# Fitting a minibinder to a bacterial four-helix bundle

How does a small protein cover a surface where greasy side chains lie among charged ones and exposed backbone? Burying hydrocarbon generally pays, while burying a polar group without a partner is costly. That is the problem this bacterial four-helix bundle protein poses for a 79-residue helical minibinder.

Target: MNVKTFKDLIVWQKAHKLTLEIYKATKIFPKEEKFGIVSQIRRSSSAIPTNIVEGFKRRTTRDYLHFINIADASLEETKYLLLLAHDLGYLKDKEYKELLCDYEEISRMIGVLEKSLKHRL

Starting binder: MNDEEVEKLIEEIRKNPEKARELLKEFAKEVKKKAKKKKNKEILELTEKLQKAIEEAGKDEEALDIILINLRILWDLLK

This is the structural model for those sequences.
């Protein structure tokens, strides 16, 4: 295995996989939501792995932390939009709970990384 | 091993690239031991994959840096 890109980061792999799950889950949302919650949750979910990528190549801890903070905020937005989709009836209980559980795992990974980076400042 | 000793090990890895592969093998063993103690099968499996990645990386410093990042995250999740 040639380990040398952001694709080899475990936190990125999980965030990317969940972004794909969001695209899949939102395909069956009502068409009137195409530019509403579908657009919003696809944007917020993809921002998580995007910002992990942006932070990965930064030279300073402060720059790295900046992008990880953005990923964390995007994750919280995604969790809210999952709750909203569930309360609107677009996600069944099992699917909502599974997605939420997986995002909470990534949230813990990001939180630990943020804490570790803050200690280096 | 405690968190302070892990931080010293991580710092030693960063300061000594010629020893990084050997020190990463040591760190991965500690992560694996903690994962077993906490009965965390997912992290245990991920750590075993990282152990294989250390062997395959050889002296590739970029690969070893990525492996260090992953091991650091896994260690901190096991609290």
């Amino acid at each position: 295995m040639n380990v040398k890109t952001f694709k080899d980061l475990i936190v990125w792999q999980k965030a990317h996989k969940l972004t794909l799950e969001i695209y899949k889950a939102t395909k069956i949302f009502p068409k009137e939501e195409k530019f509403g919650i579908v657009s919003q949750i696809r944007r917020s979910s993809s921002a998580i792995p995007t910002n992990i990528v942006e932070g990965f190549k930064r030279r300073t801890t402060r720059d790295y932390l900046h992008f990880i903070n953005i990923a964390d905020a995007s994750l919280e937005e995604t969790k809210y939009l999952l709750l909203l989709a569930h309360d609107l009836g677009y996600l069944k209980d099992k699917e909502y709970k599974e997605l939420l559980c997986d995002y909470e795992e990534i949230s813990r990974m990001i939180g630990v990384l943020e804490k570790s980076l803050k200690h280096r400042l | 091993m405690n968190d302070e000793e892990v931080e010293k090990l991580i710092e030693e890895i960063r300061k000594n690239p010629e020893k990084a592969r050997e020190l990463l093998k040591e760190f991965a063993k500690e992560v694996k031991k903690k994962a077993k103690k906490k009965k965390n099968k997912e992290i245990l499996e991920l750590t075993e994959k990282l152990q294989k990645a250390i062997e395959e990386a050889g002296k590739d410093e970029e690969a070893l840096d990525i492996i260090l990042i992953n091991l650091r995250i896994l260690w901190d999740l096991l609290k």

All structures and outcomes here are computed, and none has been tested in the laboratory. Each mutant is made from and compared with the baseline, the best design so far, and its substitutions are kept only where stated. Substituted residues belong to the binder, and their contact partners to the target.

## R14F and I67L

Arg14 lies near the like charge of target Arg120, and Ile67 grazes Val3. What do phenylalanine and leucine do here?

The prediction is essentially unchanged. Phe14 rests against His119 and Arg120, and Leu67 against Val3, but the added contacts bring no clear advantage.

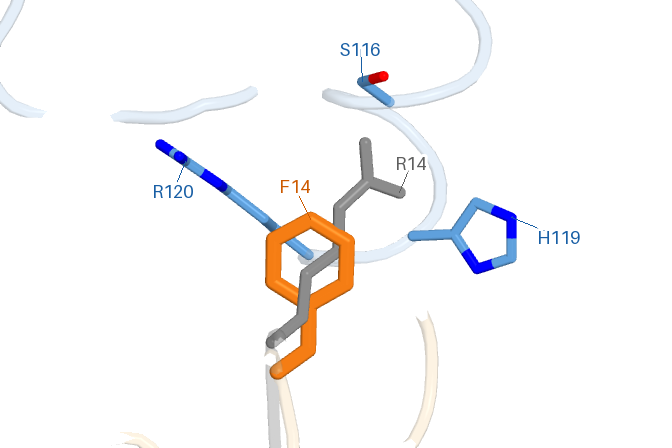
R14F, with the old side chain gray, the new one orange, and target Ser116, His119 and Arg120 blue. In every panel, a dashed line is a polar contact in that particular model; the text counts only contacts that most of the models share.

## R14K and I69M

What if lysine replaces Arg14, near target Arg120, and methionine replaces Ile69, which touches Leu9 and Phe56?

The mutant comes out about level. Lys14 preserves the like-charge pairing, while Met69 keeps Leu9 and exchanges Phe56 for Tyr64 and Leu113, perhaps an even trade.

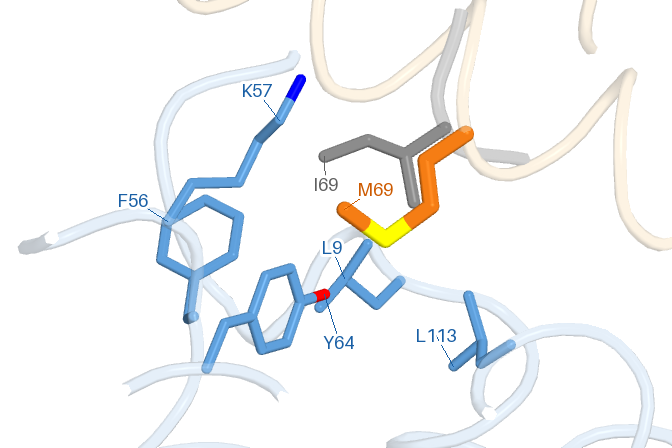
I69M among target Leu9, Phe56, Tyr64 and Leu113.

## E56F and A63L

Glu56 lies against target Met1 and hydrogen-bonds to its backbone, while Ala63 touches Val3. How do larger hydrophobic residues fare?

They are computed to be strongly unfavorable, and the binder cannot be placed reliably. Crowding at the target's N-terminus is one possible cause.

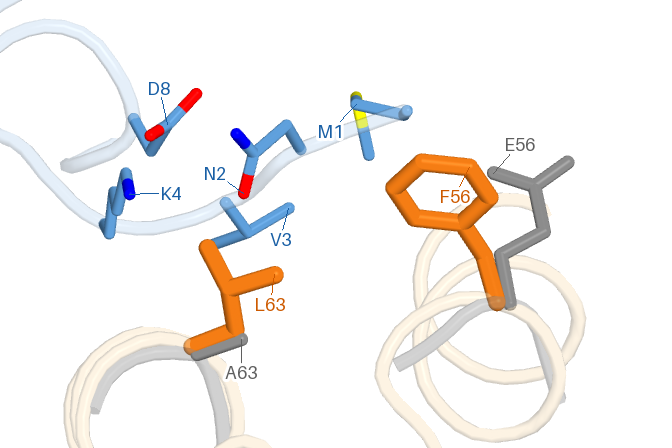
E56F and A63L overlaid on the earlier pose, near target Met1 and Val3.

## R14K and I66T

Ile66 nestles among target Val3, Lys4, Thr5, Asp8 and Phe56. What follows from threonine there, with lysine again replacing Arg14 near Arg120?

The pair comes out behind in the prediction. Lys14 reaches His119, but Thr66 touches only Val3 and Leu9, suggesting that a smaller, polar residue fills this spot poorly.

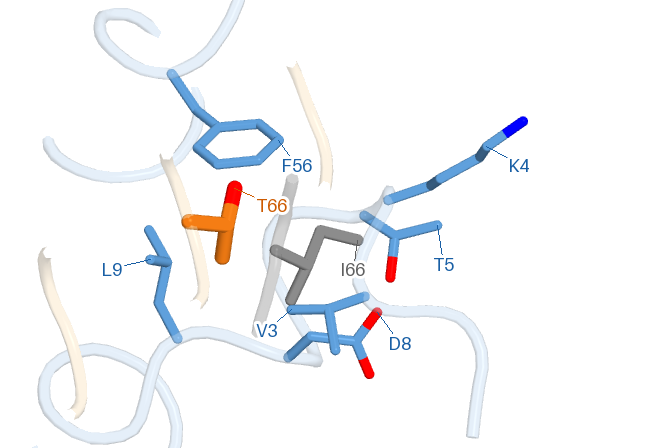
I66T beside target Val3, Asp8, Leu9 and Phe56.

## I73E and L77F

Ile73 and Leu77 both contact target Met109, and Leu77 also meets Arg108. How do glutamate and phenylalanine compare?

They are computed to be unfavorable, leaving the binding geometry uncertain. Burying a charge at 73 is a plausible cost, though the ring may contribute.

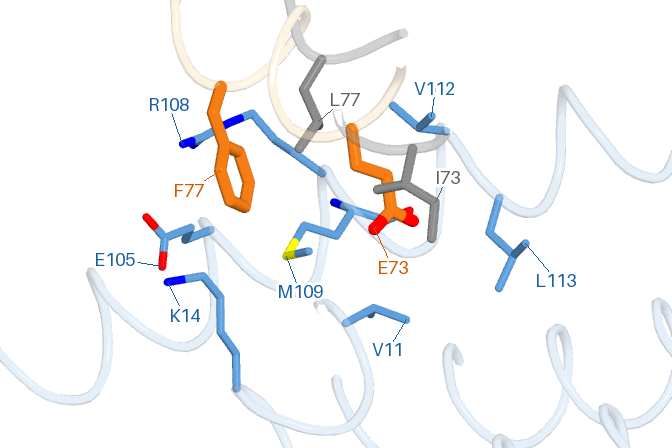
I73E and L77F near target Arg108, Met109 and Val112.

## N70W and L77V

Asn70 hydrogen-bonds to the target backbone at Asp8 and Ile10, while Leu77 covers Arg108 and Met109. What happens with tryptophan and valine?

This mutant falls far behind in the prediction, with no dependable placement. Tryptophan probably cannot reproduce the bonds of asparagine's compact amide, although valine's effect is not separated.

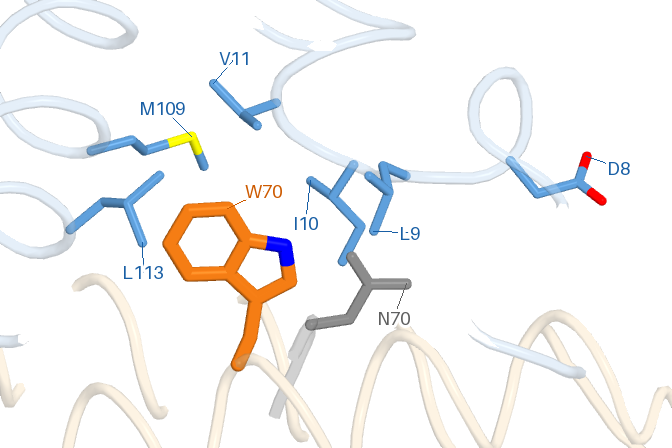
N70W beside target Asp8, Leu9 and Ile10.

## E56K and D76E

Glu56 bonds to the backbone of target Met1, and Asp76 touches Val112. What comes of reversing the first charge and lengthening the second side chain?

The combination is computed to be favorable and becomes the baseline. Lys56 has no stable partner and Glu76 still touches Val112, so the contacts leave the gain unexplained.

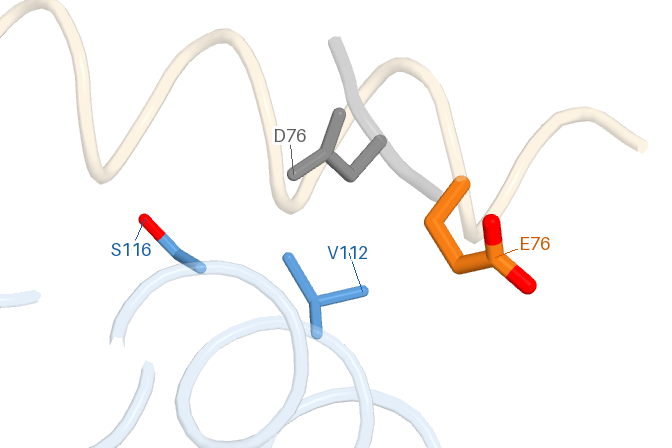
D76E near target Val112 and Ser116.

## K33E and I69F

Lys33 has no lasting target contact, while Ile69 leans on Leu9. What is the effect of glutamate and phenylalanine?

The computed effect is unfavorable. Glu33 remains unengaged, Phe69 meets Leu113, Ser116 and Arg120, and binder Arg72 loses its hydrogen bond to Ser116. The rigid ring may disturb the local fit.

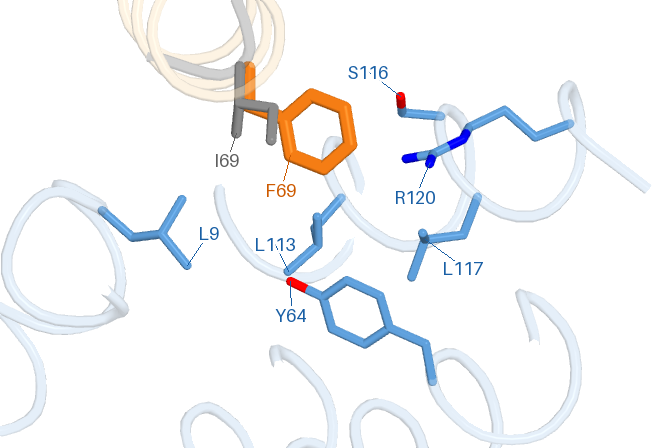
I69F among target Leu9, Leu113, Ser116 and Arg120.

## D65Y and I73W

Asp65 skims target Arg120, and Ile73 now sits against Val11, Met109 and Val112. How does making both aromatic turn out?

It comes out far behind in the prediction. Tyr65 remains marginal, while Trp73 adds Leu9, Leu113 and a hydrogen bond to the Met109 backbone. These contacts do not explain the loss, though the extra bulk might strain the fit.

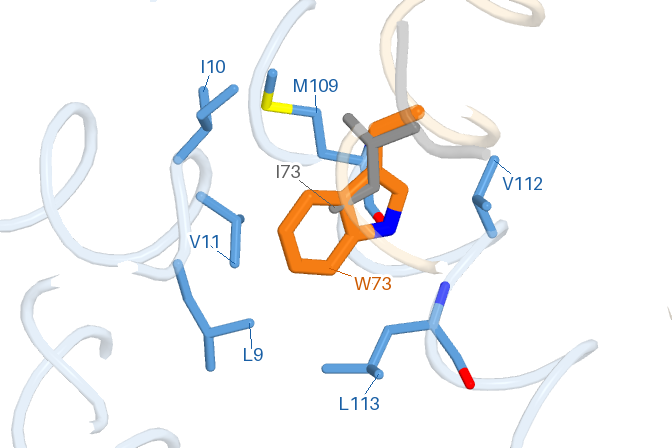
I73W among target Leu9, Val11, Met109, Val112 and Leu113.

## L74I and E76L

What if Leu74, against target Ile10, becomes isoleucine, and Glu76, against Val112, becomes leucine?

The result is computed to be very unfavorable. Ile74 retains Ile10, Leu76 hardly reaches Val112, and binder Glu42 loses its salt bridge to target Lys14. Altered branching at 74 or the missing acid at 76 could be responsible.

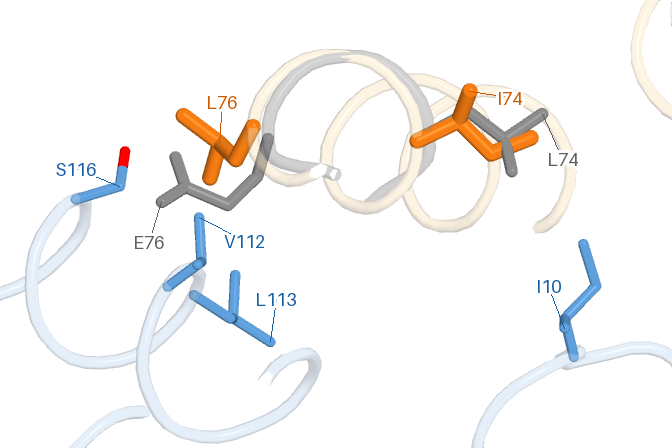
L74I and E76L near target Ile10 and Val112.

## E7L and N70M

Glu7 brushes target Lys115, and Asn70 bonds to the backbone of Asp8 and Ile10. How do nonpolar replacements fare?

The prediction puts them far behind and yields no trustworthy arrangement. Methionine lacks the amide, which again points to those backbone bonds, although Leu7 may share the blame.

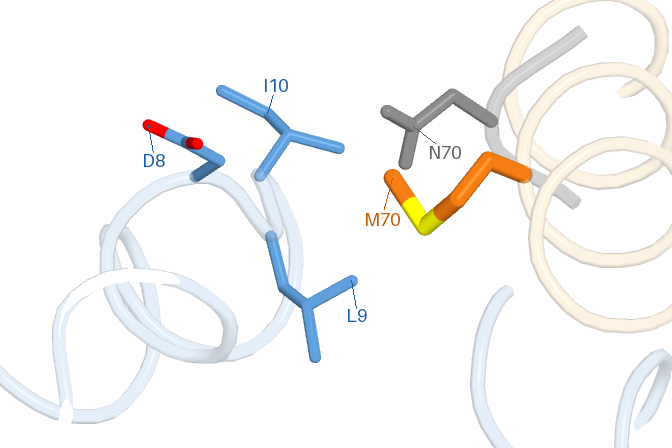
N70M beside target Asp8, Leu9 and Ile10.

## R72H and I73K

Arg72 hydrogen-bonds to target Ser116, while Ile73 covers Val11, Met109 and Val112. What do histidine and lysine bring?

Together they are computed to be highly unfavorable, and the docking is unresolved. Like glutamate, lysine at 73 probably suits this nonpolar patch poorly.

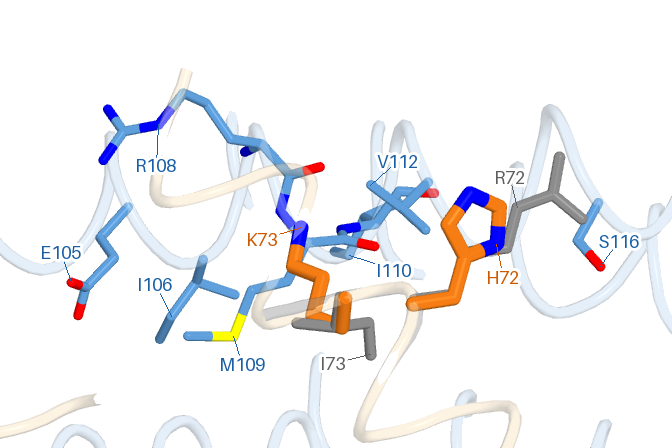
R72H and I73K overlaid on the earlier pose, near target Met109, Val112 and Ser116.

## L74R and E76H

Leu74 meets target Ile10, and Glu76 meets Val112. Where do arginine and histidine leave the design?

It comes out behind in the prediction. Both contacts persist, binder Glu7 gains Ser116 and His119, and binder Glu42 loses Lys14. Placing a charge beside Ile10 or removing the acid may be the cost.

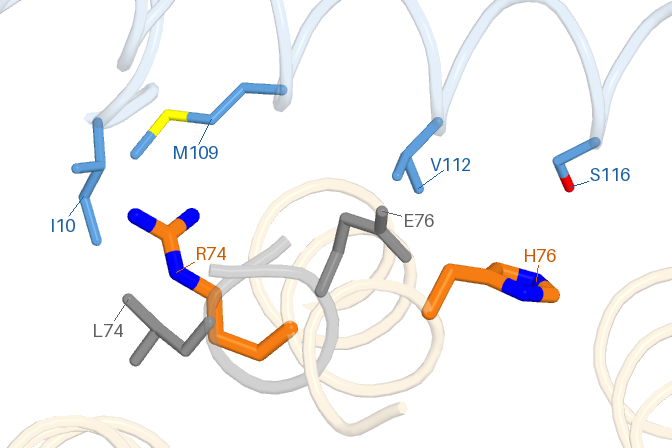
L74R and E76H near target Ile10 and Val112.

## N70K and R72Y

Asn70 bonds to the target backbone at Asp8 and Ile10, and Arg72 to Ser116. What about lysine and tyrosine?

The mutant is computed to be sharply unfavorable, with no credible pose. Lysine donates hydrogen bonds but cannot accept them as asparagine does, so polarity alone may be insufficient at 70.

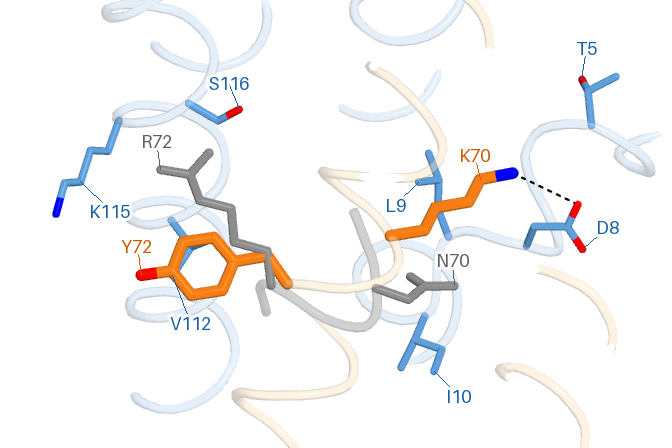
N70K and R72Y near target Asp8, Ile10 and Ser116.

## R14Y and F27L

Neither Arg14 nor Phe27 consistently touches the target in this baseline. Do tyrosine and leucine make a difference?

They come out ahead in the prediction, and both join the baseline. Tyr14 hydrogen-bonds to Ser116 and lies against His119, while binder Ile69 shifts from Leu9 to Leu113. A hydroxyl-bearing ring plausibly suits this polar edge, though Leu27, still without a target partner, could act through the fold.

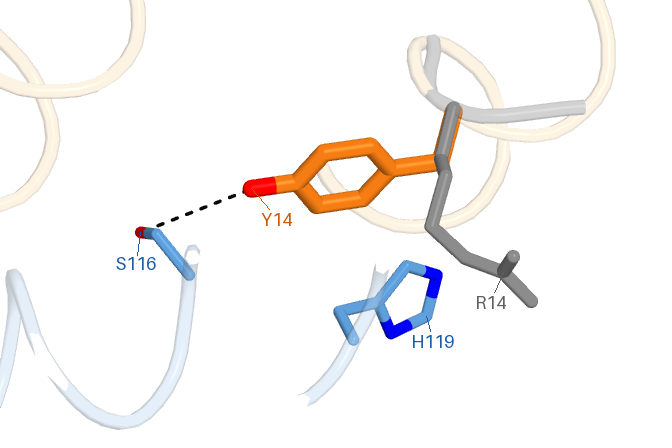
R14Y beside target Ser116 and His119.

## Y14L and K56N

Tyr14 engages target Ser116 and His119, while Lys56 grazes Met1 and Asn2. How do leucine and asparagine compare?

The exchange is computed to be unfavorable. Leu14 touches Arg120 instead, and Asn56 bonds to the Met1 backbone. Losing tyrosine's contacts may outweigh these additions.

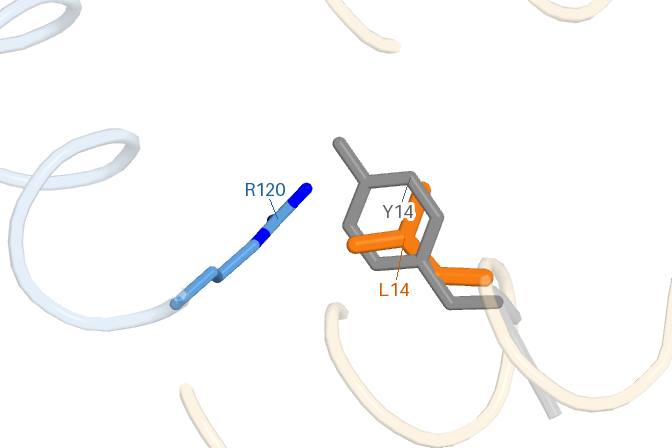
Y14L beside target Arg120.

## L50V and R72V

Leu50 lightly contacts target Met1 and Ile10, while Arg72 touches Val112 and bonds to Ser116. What if both become valine?

The mutant lands behind in the prediction. Val50 only skims Ile10, and Val72 keeps Val112 without Ser116. Valine's modest helix propensity might matter at either position.

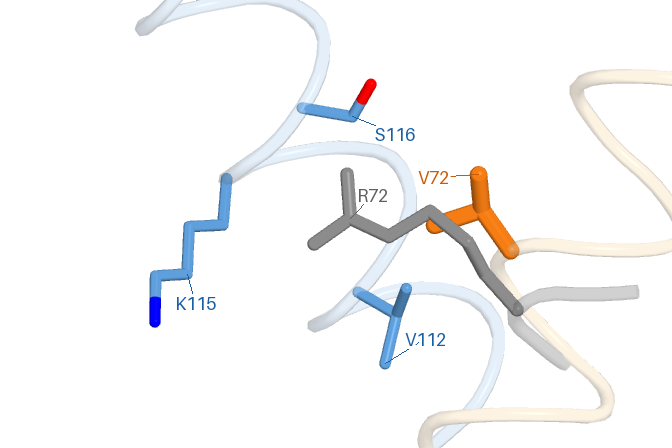
R72V near target Val112, Lys115 and Ser116.

## L46K and R72A

Leu46 now just reaches target Ile10, and Arg72 engages Val112 and Ser116. What results from lysine and alanine?

This pair is computed to be favorable and is carried forward. Lys46 grazes Ile10 and Gln13, and Ala72 scarcely meets Val112. Binder Tyr14 adds packing against Ser116 and binder Ile69 regains Leu9, although the salt bridge to target Lys14 disappears. Small, helix-friendly alanine may let its neighbors settle, but its share cannot be isolated.

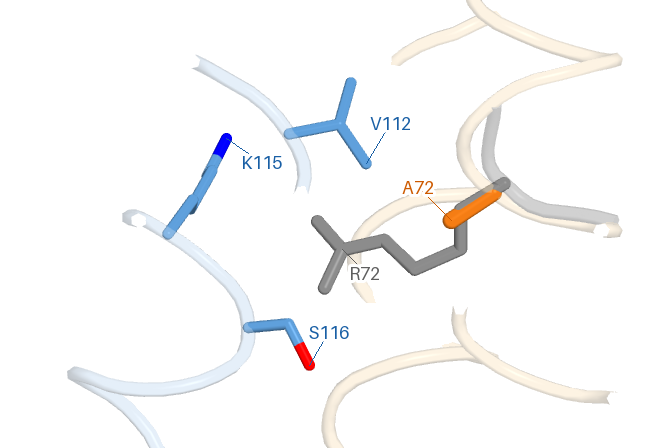
R72A near target Val112, Lys115 and Ser116.

## L74Y and L77E

Leu74 rests on target Ile10, and Leu77 on Glu105 and Met109. How do tyrosine and glutamate perform?

They come out behind in the prediction. Tyr74 makes little contact with Ile10, and Glu77 approaches Glu105, probably repelling it. Binder Glu76 also loses its salt bridge and backbone hydrogen bond with Arg108, and binder Tyr14 its bond to Ser116.

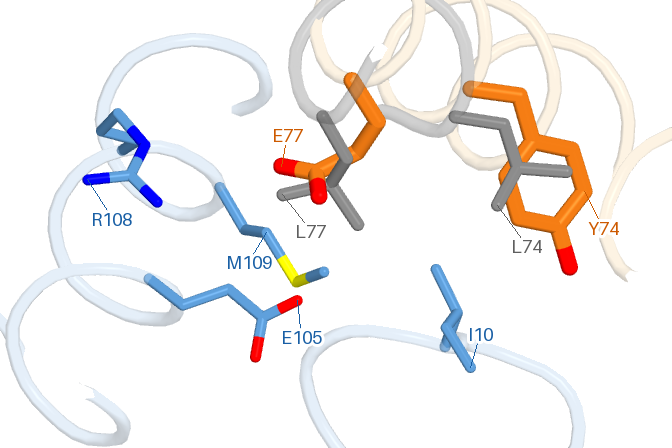
L74Y and L77E near target Ile10, Glu105, Arg108 and Met109.

## The resulting design

The best design carries R14Y, F27L, L46K, E56K, R72A and D76E. It comes out far ahead of the start in the prediction, with a confidently modelled interface.

Final binder: MNDEEVEKLIEEIYKNPEKARELLKELAKEVKKKAKKKKNKEILEKTEKLQKAIEKAGKDEEALDIILINLAILWELLK

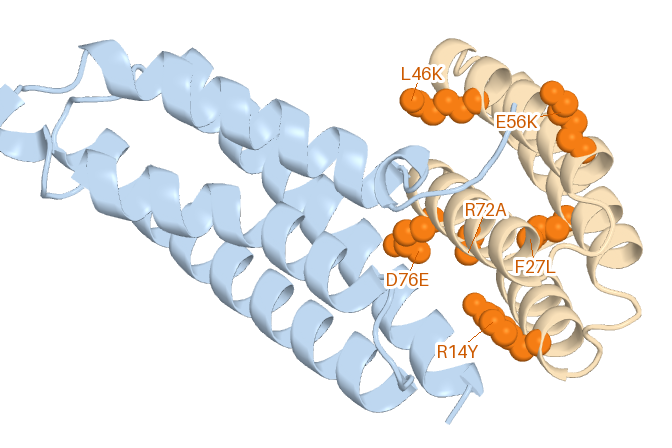
The final complex, with the target pale blue, the binder pale orange and substituted side chains as orange spheres.

## What this target wants

The predictions favor an interface carried by the binder's fourth helix. At its center, Asn70 bonds to the target backbone at Asp8 and Ile10. Medium-sized aliphatic residues surround it: binder Ile66 on target Val3 and Phe56, Ile69 on Leu9 and Leu113, Ile73 on Val11, Met109 and Val112, Leu74 on Ile10, and Leu77 on Met109. Methionine also appears tolerable at 69.

At the rim, the favored design sets binder Tyr14 against Ser116 and His119 and keeps position 72 small. Its Glu7, Asp65 and Glu76 pair with target Lys115, Arg120 and Arg108, respectively.

The predictions discourage replacing Asn70, putting charge or great bulk at 73, threonine at 66, a ring at 69 or an acid at 77, and removing the acid at 76. Because substitutions come in pairs, these preferences are inferences, best supported at positions 70 and 73.